Mutational analysis of a nanobody designed against a Chloroflexota HPt domain

The surface covered by the nanobody was largely helical, with polar and charged side chains interspersed among methionines and tyrosines. It belonged to the target, an HPt domain-containing protein from a Chloroflexota bacterium. All structures and binding outcomes described here were computed, not measured.

Target sequence: MYVFNISIRVLDNYILRVGILQSMDDFDVEEWAEMQTKYVTHIISEIPKIKAALNSKDYEGLRIFGHNIKGSGGMYGFDDVTDVGFKMESLAKAEDFNSLEAVVGELETIINAKNCK

Starting nanobody: QVQLQESGGGLVQAGGSLRLSCAASGSDFRILRMDWDRQAPGKQRELVATIDADGSTDYADSVKGRFTISRDNAKNTVYLQMNSLKPEDTAVYYCNANVMDKENPGVNYWGQGTQVTVSS

Here is the predicted structure of the unmutated complex.
């Protein structure tokens, strides 16, 4: 019996983190996959802005973006995006340009890998 | 699409209290995480308080013990109770929502801001 397109452990984490999702419109497999795809597309569309923020040393913009993807990544099944968000937020507070450059590259790599269908 | 509207700002004397509200409206969304940020004149935006979907909260050190964030999921509204206000709390306060949105997953929404002014 299959109930989900994702692993039971990943779904249990979402249920624990965002219990309200079970009380709204129940997702089905196709709706969930579509939401994940749109999330990935959205993050890809933000990469140029993040690179521009890096080049202009807009550390507060990087902190805000990092904070936002830290909060959202795991909700869409992407714990690695959440981890990058945590790094980005912390490094932006420290104004560590070289480490931020590496983390932006890491984000681009992991998000592009998710864009494969 | 989600819209955020802050309210409850104003002028208050030091030691006073204010309660800010951030009401979210739209269709087919749920608030997963809500932040209150503030920006004082000539300063960068600062995270003040966070509340997650499970009700867990976190605060900036400068406001711990004085500010309380809470949410009413039935009303899609988040509150910031600000007590023992100081002149250095003077800022525009913004809400920022991380939502589960079928049409725009991952997009964060910002309100227009509400002014808080604390006079000495």
């Amino acid at each position: 019996m299959y109930v989900f397109n994702i692993s039971i452990r990943v779904l249990d984490n979402y249920i624990l983190r965002v219990g309200i999702l079970q009380s709204m419109d129940d997702f089905d497999v196709e709706e969930w996959a579509e939401m994940q795809t749109k999330y990935v597309t959205h993050i890809i569309s933000e990469i140029p802005k993040i690179k521009a923020a890096l080049n202009s040393k807009d550390y507060e913009g990087l902190r805000i973006f990092g904070h936002n993807i830290k909060g959202s990544g795991g909700m869409y099944g992407f714990d690695d995006v959440t981890d990058v968000g945590f790094k980005m937020e912390s490094l932006a507070k420290a104004e560590d340009f070289n480490s931020l450059e590496a983390v932006v590259g890491e984000l681009e790599t992991i998000i592009n890998a998710k864009n494969c269908k | 699409q989600v819209q955020l509207q802050e309210s409850g700002g104003g002028l208050v004397q030091a030691g006073g209290s204010l309660r800010l509200s951030c009401a979210a409206s739209g269709s087919d969304f749920r608030i997963l995480r809500m932040d209150w940020d503030r920006q004082a004149p000539g300063k960068q935006r600062e995270l003040v308080a966070t509340i997650d979907a499970d009700g867990s909260t976190d605060y900036a050190d400068s406001v711990k013990g004085r500010f309380t964030i809470s949410r009413d999921n039935a009303k899609n509204t988040v509150y910031l109770q600000m007590n023992s206000l100081k002149p250095e709390d003077t800022a525009v306060y913004y809400c920022n929502a991380n939502v589960m949105d079928k049409e725009n997953p991952g997009v964060n929404y910002w309100g227009q801001g509400t002014q808080v002014t604390v006079s000495s």

Residues were numbered sequentially along each chain, without an antibody numbering scheme. All mutations were in the nanobody, and each variant was built on and compared with the incumbent, the best design up to that point.

1. P105A replaced a CDR3 proline that rested against the target's M35, K38, Y39 and Y76. The variant was predicted to bind worse. Its position on the target could not be modelled with confidence, perhaps because the proline ring both supplied nonpolar surface and stiffened the loop.

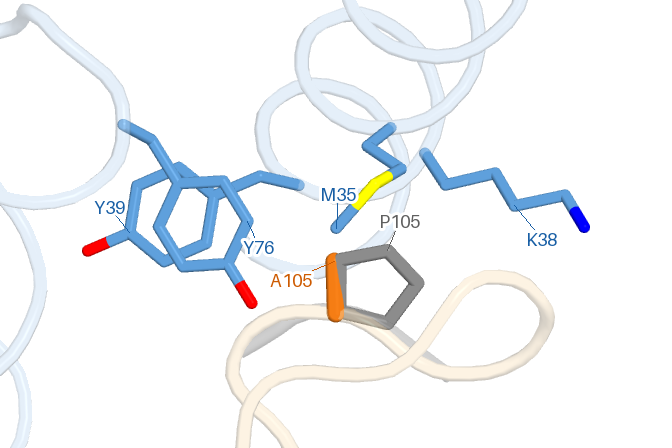
P105A beside target M35, K38, Y39 and Y76, with the old side chain gray, the new one orange and target residues blue. Here and below, any dashes link polar atoms that lie close in one sampled model; some don't hold up in repeat predictions, and the text doesn't count them.

2. G106M added a side chain to a CDR3 glycine whose backbone hydrogen-bonded to the target's H42. This variant ranked higher and became the incumbent. The nanobody shifted, and the methionine lay against target Y39, H42, N68 and S72. Filling the space that glycine left empty probably outweighed the losses, which included a salt bridge from framework D37 to target R63.

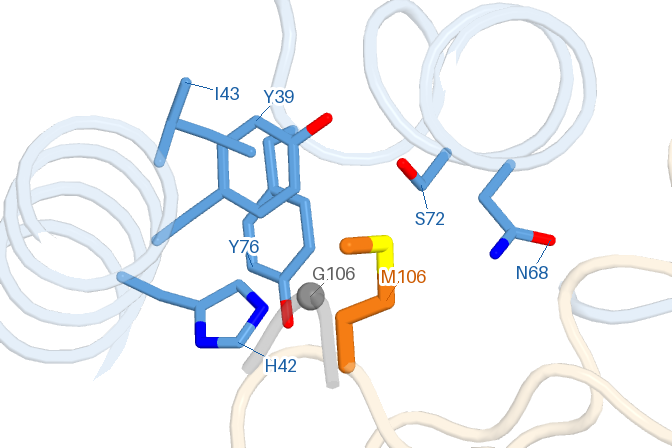
G106M with target Y39, H42, N68 and S72.

3. N104F and M106F were combined in CDR3, where N104 grazed the target's M35 and M106 met its Y39, H42, N68 and S72. The pair was expected to give a weaker binder. F106 kept the methionine's partners, while F104 found no lasting contact. An exposed ring at 104 or a rigid one at 106 could have been responsible.

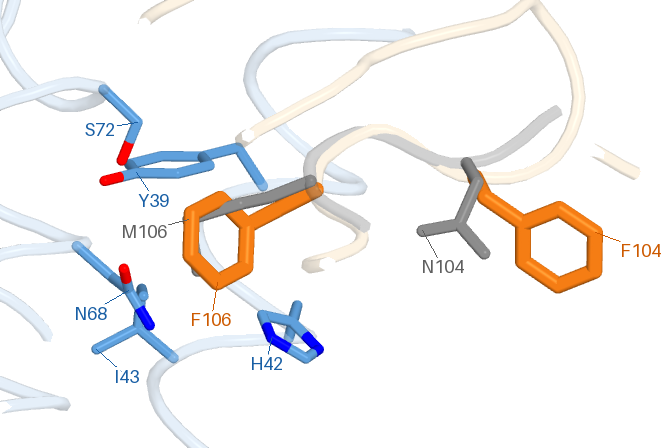
N104F and M106F near target Y39, H42, N68 and S72.

4. D28S altered a CDR1 aspartate joined to the target's S23 by a hydrogen bond between backbones. The mutation was predicted to be harmful. The pose moved, S28 had no stable partner, and nanobody R30 and M100 left target M24 and F27, respectively. Since serine offers the same backbone, the effect was probably indirect, through loop shape.

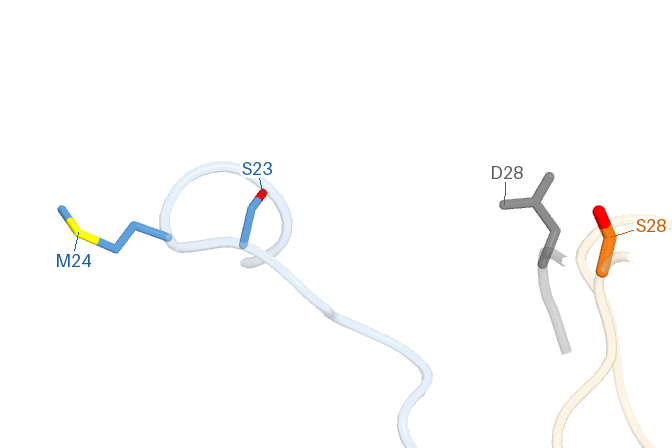
D28S beside target S23 and M24.

5. R33Q removed the charge from a CDR1 residue that hydrogen-bonded to the target's H67 and N68. The variant was predicted to bind far more tightly and took over as incumbent. Q33 kept the bond to the H67 backbone and settled against target H67 and G71, while nanobody N98 regained a bond to the backbone of target N68. Arginine had lain near the target's positive K70 in the starting design, so glutamine may have relieved repulsion while still reaching H67.

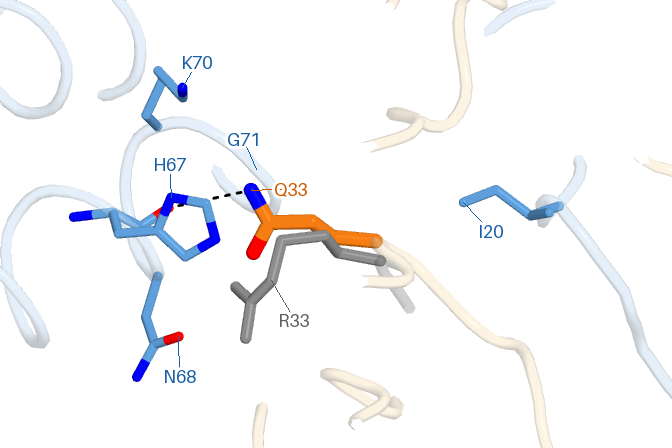
R33Q among target H67, N68, K70 and G71.

6. D35S in CDR1 and T50H in CDR2 changed residues that both touched the target's H67, the aspartate also through a hydrogen bond. The variant ranked far lower and yielded no reliable model of the complex. Serine may have been too short to keep the bond, or histidine too bulky for the space; their effects could not be separated.

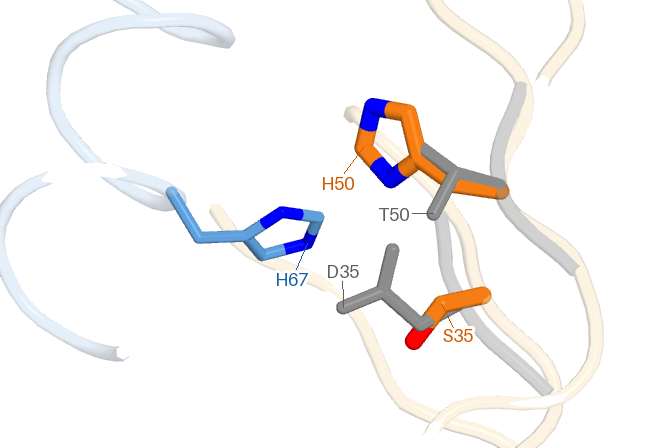
D35S and T50H near target H67, with the variant laid onto the earlier design's pose.

7. D54Y put an aromatic ring in place of a CDR2 aspartate lying against the target's L16. It was predicted to be harmless but no improvement, and was not retained. In a shifted pose, the tyrosine covered target L16 and I20. That gain may have been offset as nanobody D28 approached the like-charged target D26 and M100 lost target F27.

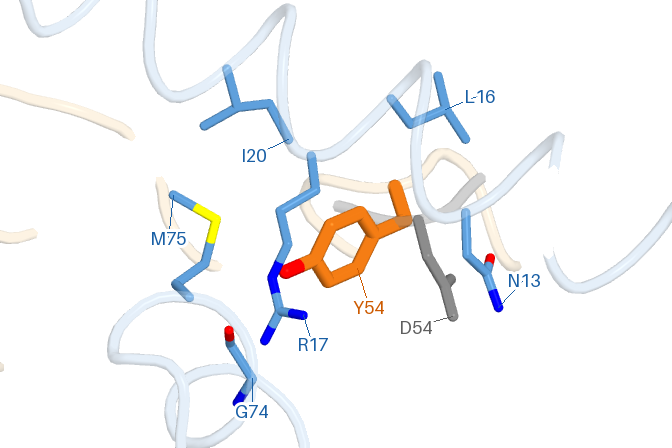
D54Y with target L16 and I20.

8. L32I in CDR1 was paired with D52S in CDR2. The leucine contacted the target's S72 and M75, and the aspartate only brushed its K70 and G71. The result was predicted to bind more weakly. I32 kept the same partners, S52 lightly touched target I20, and new contacts formed elsewhere, so the contacts did not explain the decline.

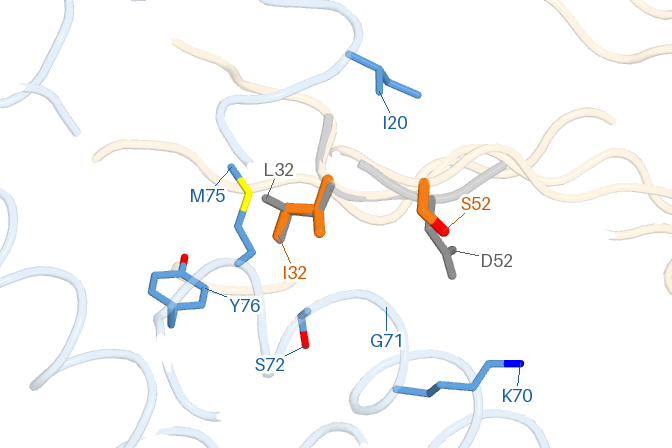
L32I and D52S near target I20, K70, G71, S72 and M75.

9. Q33T shortened the glutamine that sat against the target's H67 and G71 and bonded to the H67 backbone. A much weaker binder was expected. Threonine only skimmed G71, and nanobody L32, N98 and M100 each lost a contact. Neutrality alone was apparently insufficient at this position, which also seemed to need glutamine's reach.

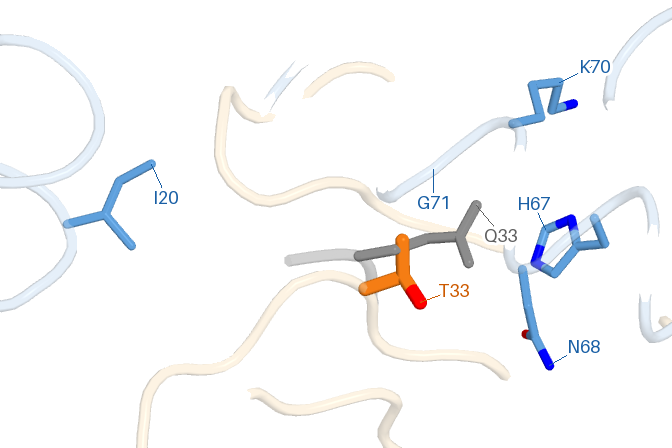
Q33T beside target H67 and G71.

10. E103I replaced a CDR3 glutamate in slight contact with the target's K38. The variant ranked lower. Isoleucine was just as marginally engaged, so the cost may have come from losing a weak attraction to the lysine or from exposing a nonpolar group to water.

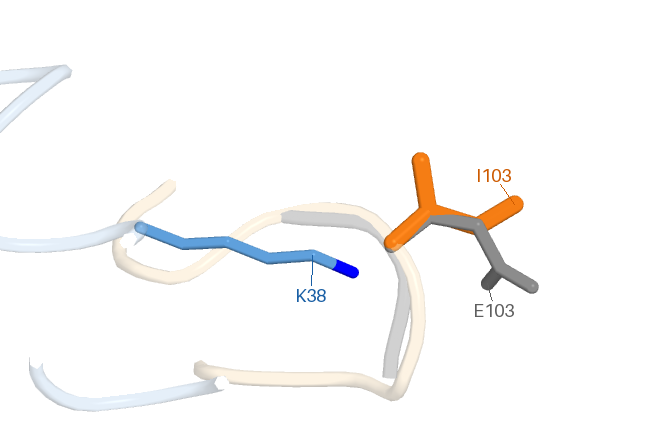
E103I next to target K38.

11. D28S was combined with T50V. In this incumbent, D28 grazed the target's S23 and M24, and T50 rested on its H67. The variant was predicted to bind much worse. V50 still met H67 and S28 brushed target D26, but the pose moved and the contacts with target M24 and F27 seen to lapse in variant 4 were again lost. This suggested a role for D28S, without excluding one for the missing threonine hydroxyl.

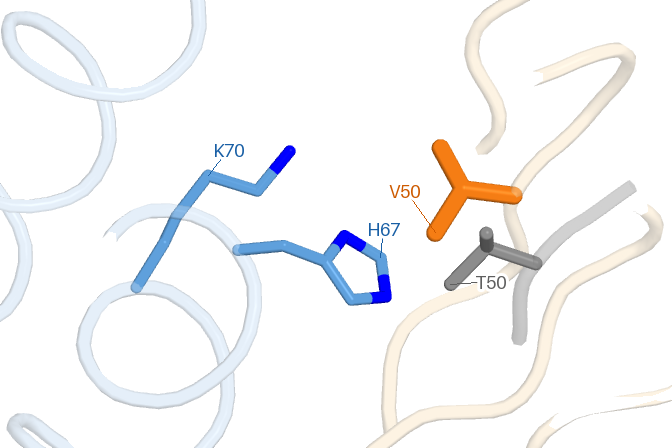
T50V with target H67 and K70.

12. F29L reduced a CDR1 phenylalanine that only lightly touched the target's L21, S23 and M24. The mutation was predicted to be very harmful. Leucine made no persistent contact, and the shifted nanobody lost its hold on target M24 and F27, despite a new salt bridge from its K102 to target E31. The ring may have mattered mainly as a support for CDR1.

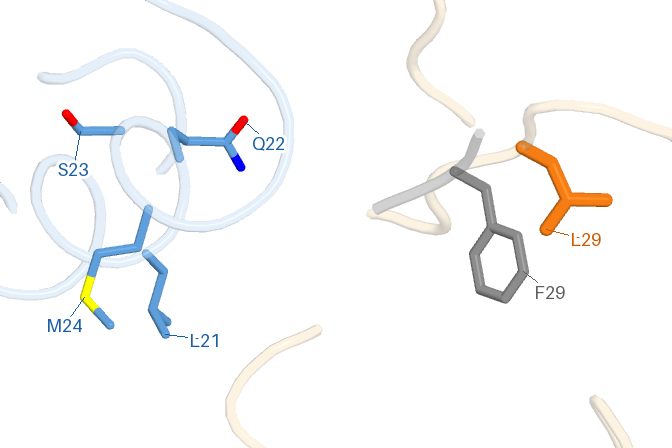
F29L near target L21, S23 and M24.

13. P105S changed the proline that now lay against the target's K38, Y39 and H42, with a backbone hydrogen bond to its Y76. This variant ranked far lower. As with alanine, no trustworthy pose emerged, which again pointed to the ring's shape and rigidity.

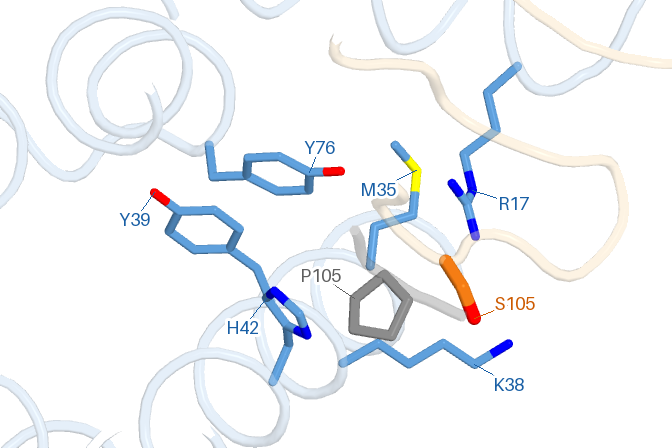
P105S with target K38, Y39, H42 and Y76.

14. S27N in CDR1 accompanied K102T in CDR3. S27 skimmed the target's S23, while K102 leaned on its M24 and made a backbone hydrogen bond to its K38. Binding was predicted to be much weaker. The pose changed, leaving N27 without a steady partner and T102 only grazing K38. Loss of the lysine's long chain was a plausible cause, though neither mutation was tested alone.

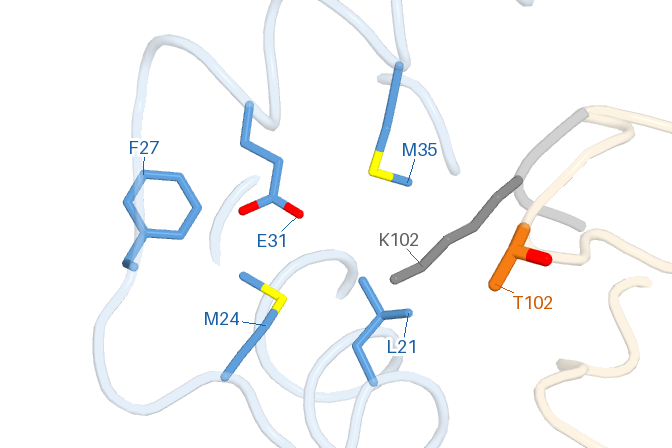
K102T near target M24, F27 and E31.

15. D54Y was combined with N98L in CDR3. D54 touched the target's L16, and N98 hydrogen-bonded to the backbone of its N68. The variant was predicted to bind better and became the incumbent. L98 made nonpolar contact with N68, while Y54 lay against target N13 and M75 and hydrogen-bonded to N13 and the G74 backbone. Because D54Y alone had changed little, the gain probably required N98L, either by itself or through the different seating of the tyrosine.

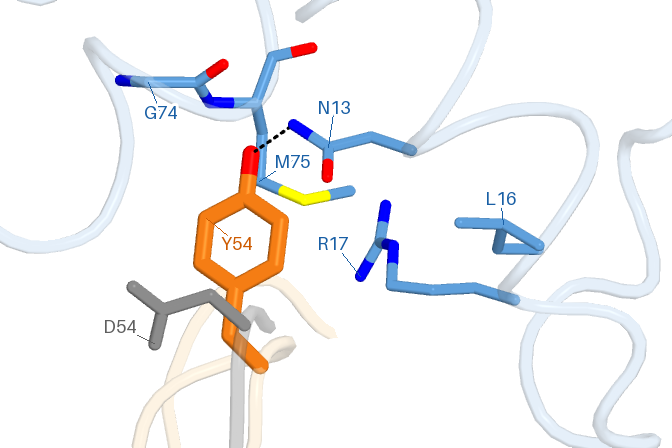
D54Y with target N13, G74 and M75.

16. M106V shortened the methionine, which at this stage contacted the target's Y39 and H42. The variant ranked about level, and methionine stayed. Valine kept both partners in a shifted pose, suggesting that a smaller nonpolar side chain could fill this site adequately.

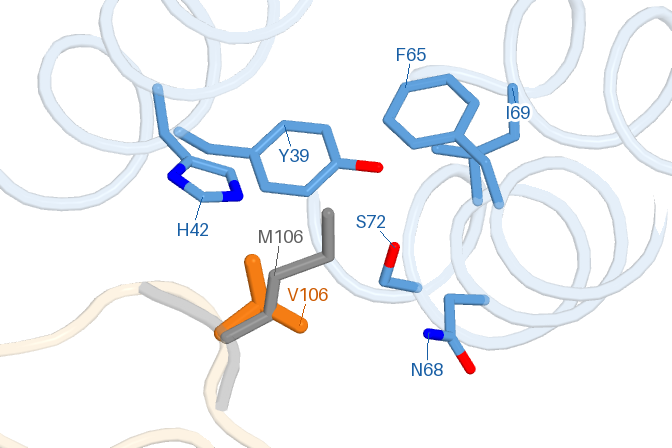
M106V beside target Y39 and H42.

17. L32F enlarged the CDR1 leucine resting on the target's M75. Predicted binding was essentially unchanged, and the mutation was not kept. The pose adjusted and the ring reached target S72 and Y76 as well, but nanobody K102 lost target F27. The site seemed to accept extra bulk without rewarding it.

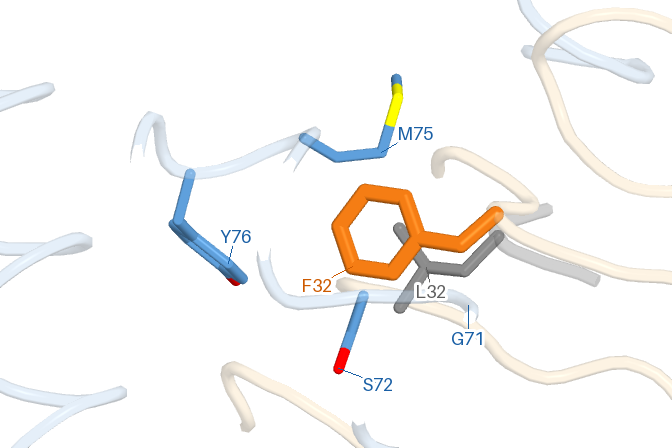
L32F with target S72, M75 and Y76.

18. R30Y replaced a CDR1 arginine lying against the target's M24. The mutation was predicted to be harmless, with no benefit, and the incumbent stood. Tyrosine met target G19 and I20 instead, apparently trading one peripheral contact for another of similar worth.

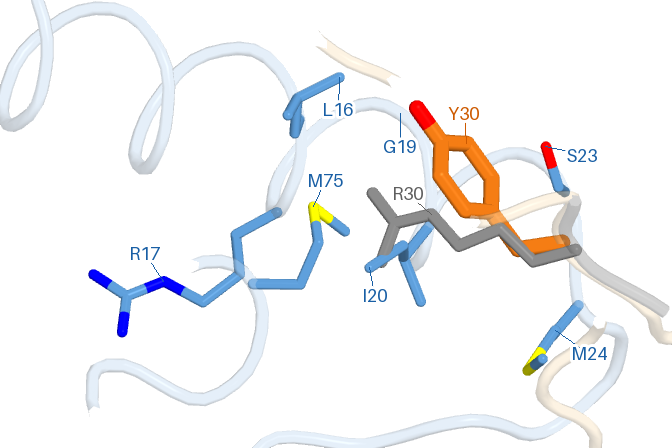
R30Y near target G19, I20 and M24.

The best design overall was variant 15, carrying R33Q, D54Y, N98L and G106M. It ranked far above the starting nanobody, and its interface was modelled with confidence.

Final nanobody: QVQLQESGGGLVQAGGSLRLSCAASGSDFRILQMDWDRQAPGKQRELVATIDAYGSTDYADSVKGRFTISRDNAKNTVYLQMNSLKPEDTAVYYCNALVMDKENPMVNYWGQGTQVTVSS

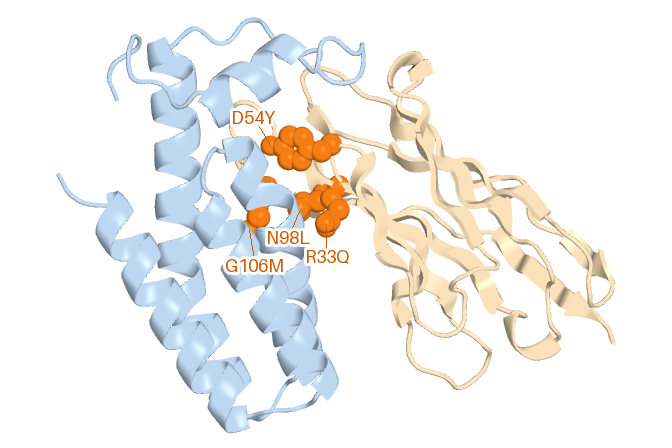
The final complex, with the target pale blue, the nanobody pale orange and side chains that differ from the start as orange spheres.

Taken together, the predictions favored a binder that surrounded the target's H67 and covered the patch around its Y39, H42 and Y76. At the histidine, they favored a long, neutral, polar glutamine at nanobody position 33, with D35 and T50 left in place. On the patch, they favored proline at 105 and a nonpolar side chain such as methionine or valine at 106. Leucine at 98, against target N68, was favored together with tyrosine at 54, which reached target N13 and M75. Nanobody positions 30 and 32 tolerated aromatic residues without gain.

The predictions argued against arginine or threonine at nanobody position 33, alanine or serine at 105, and isoleucine at 103. They also favored preserving nanobody D28 and F29, whose slight contacts with the target understated their apparent importance, and, less certainly, K102.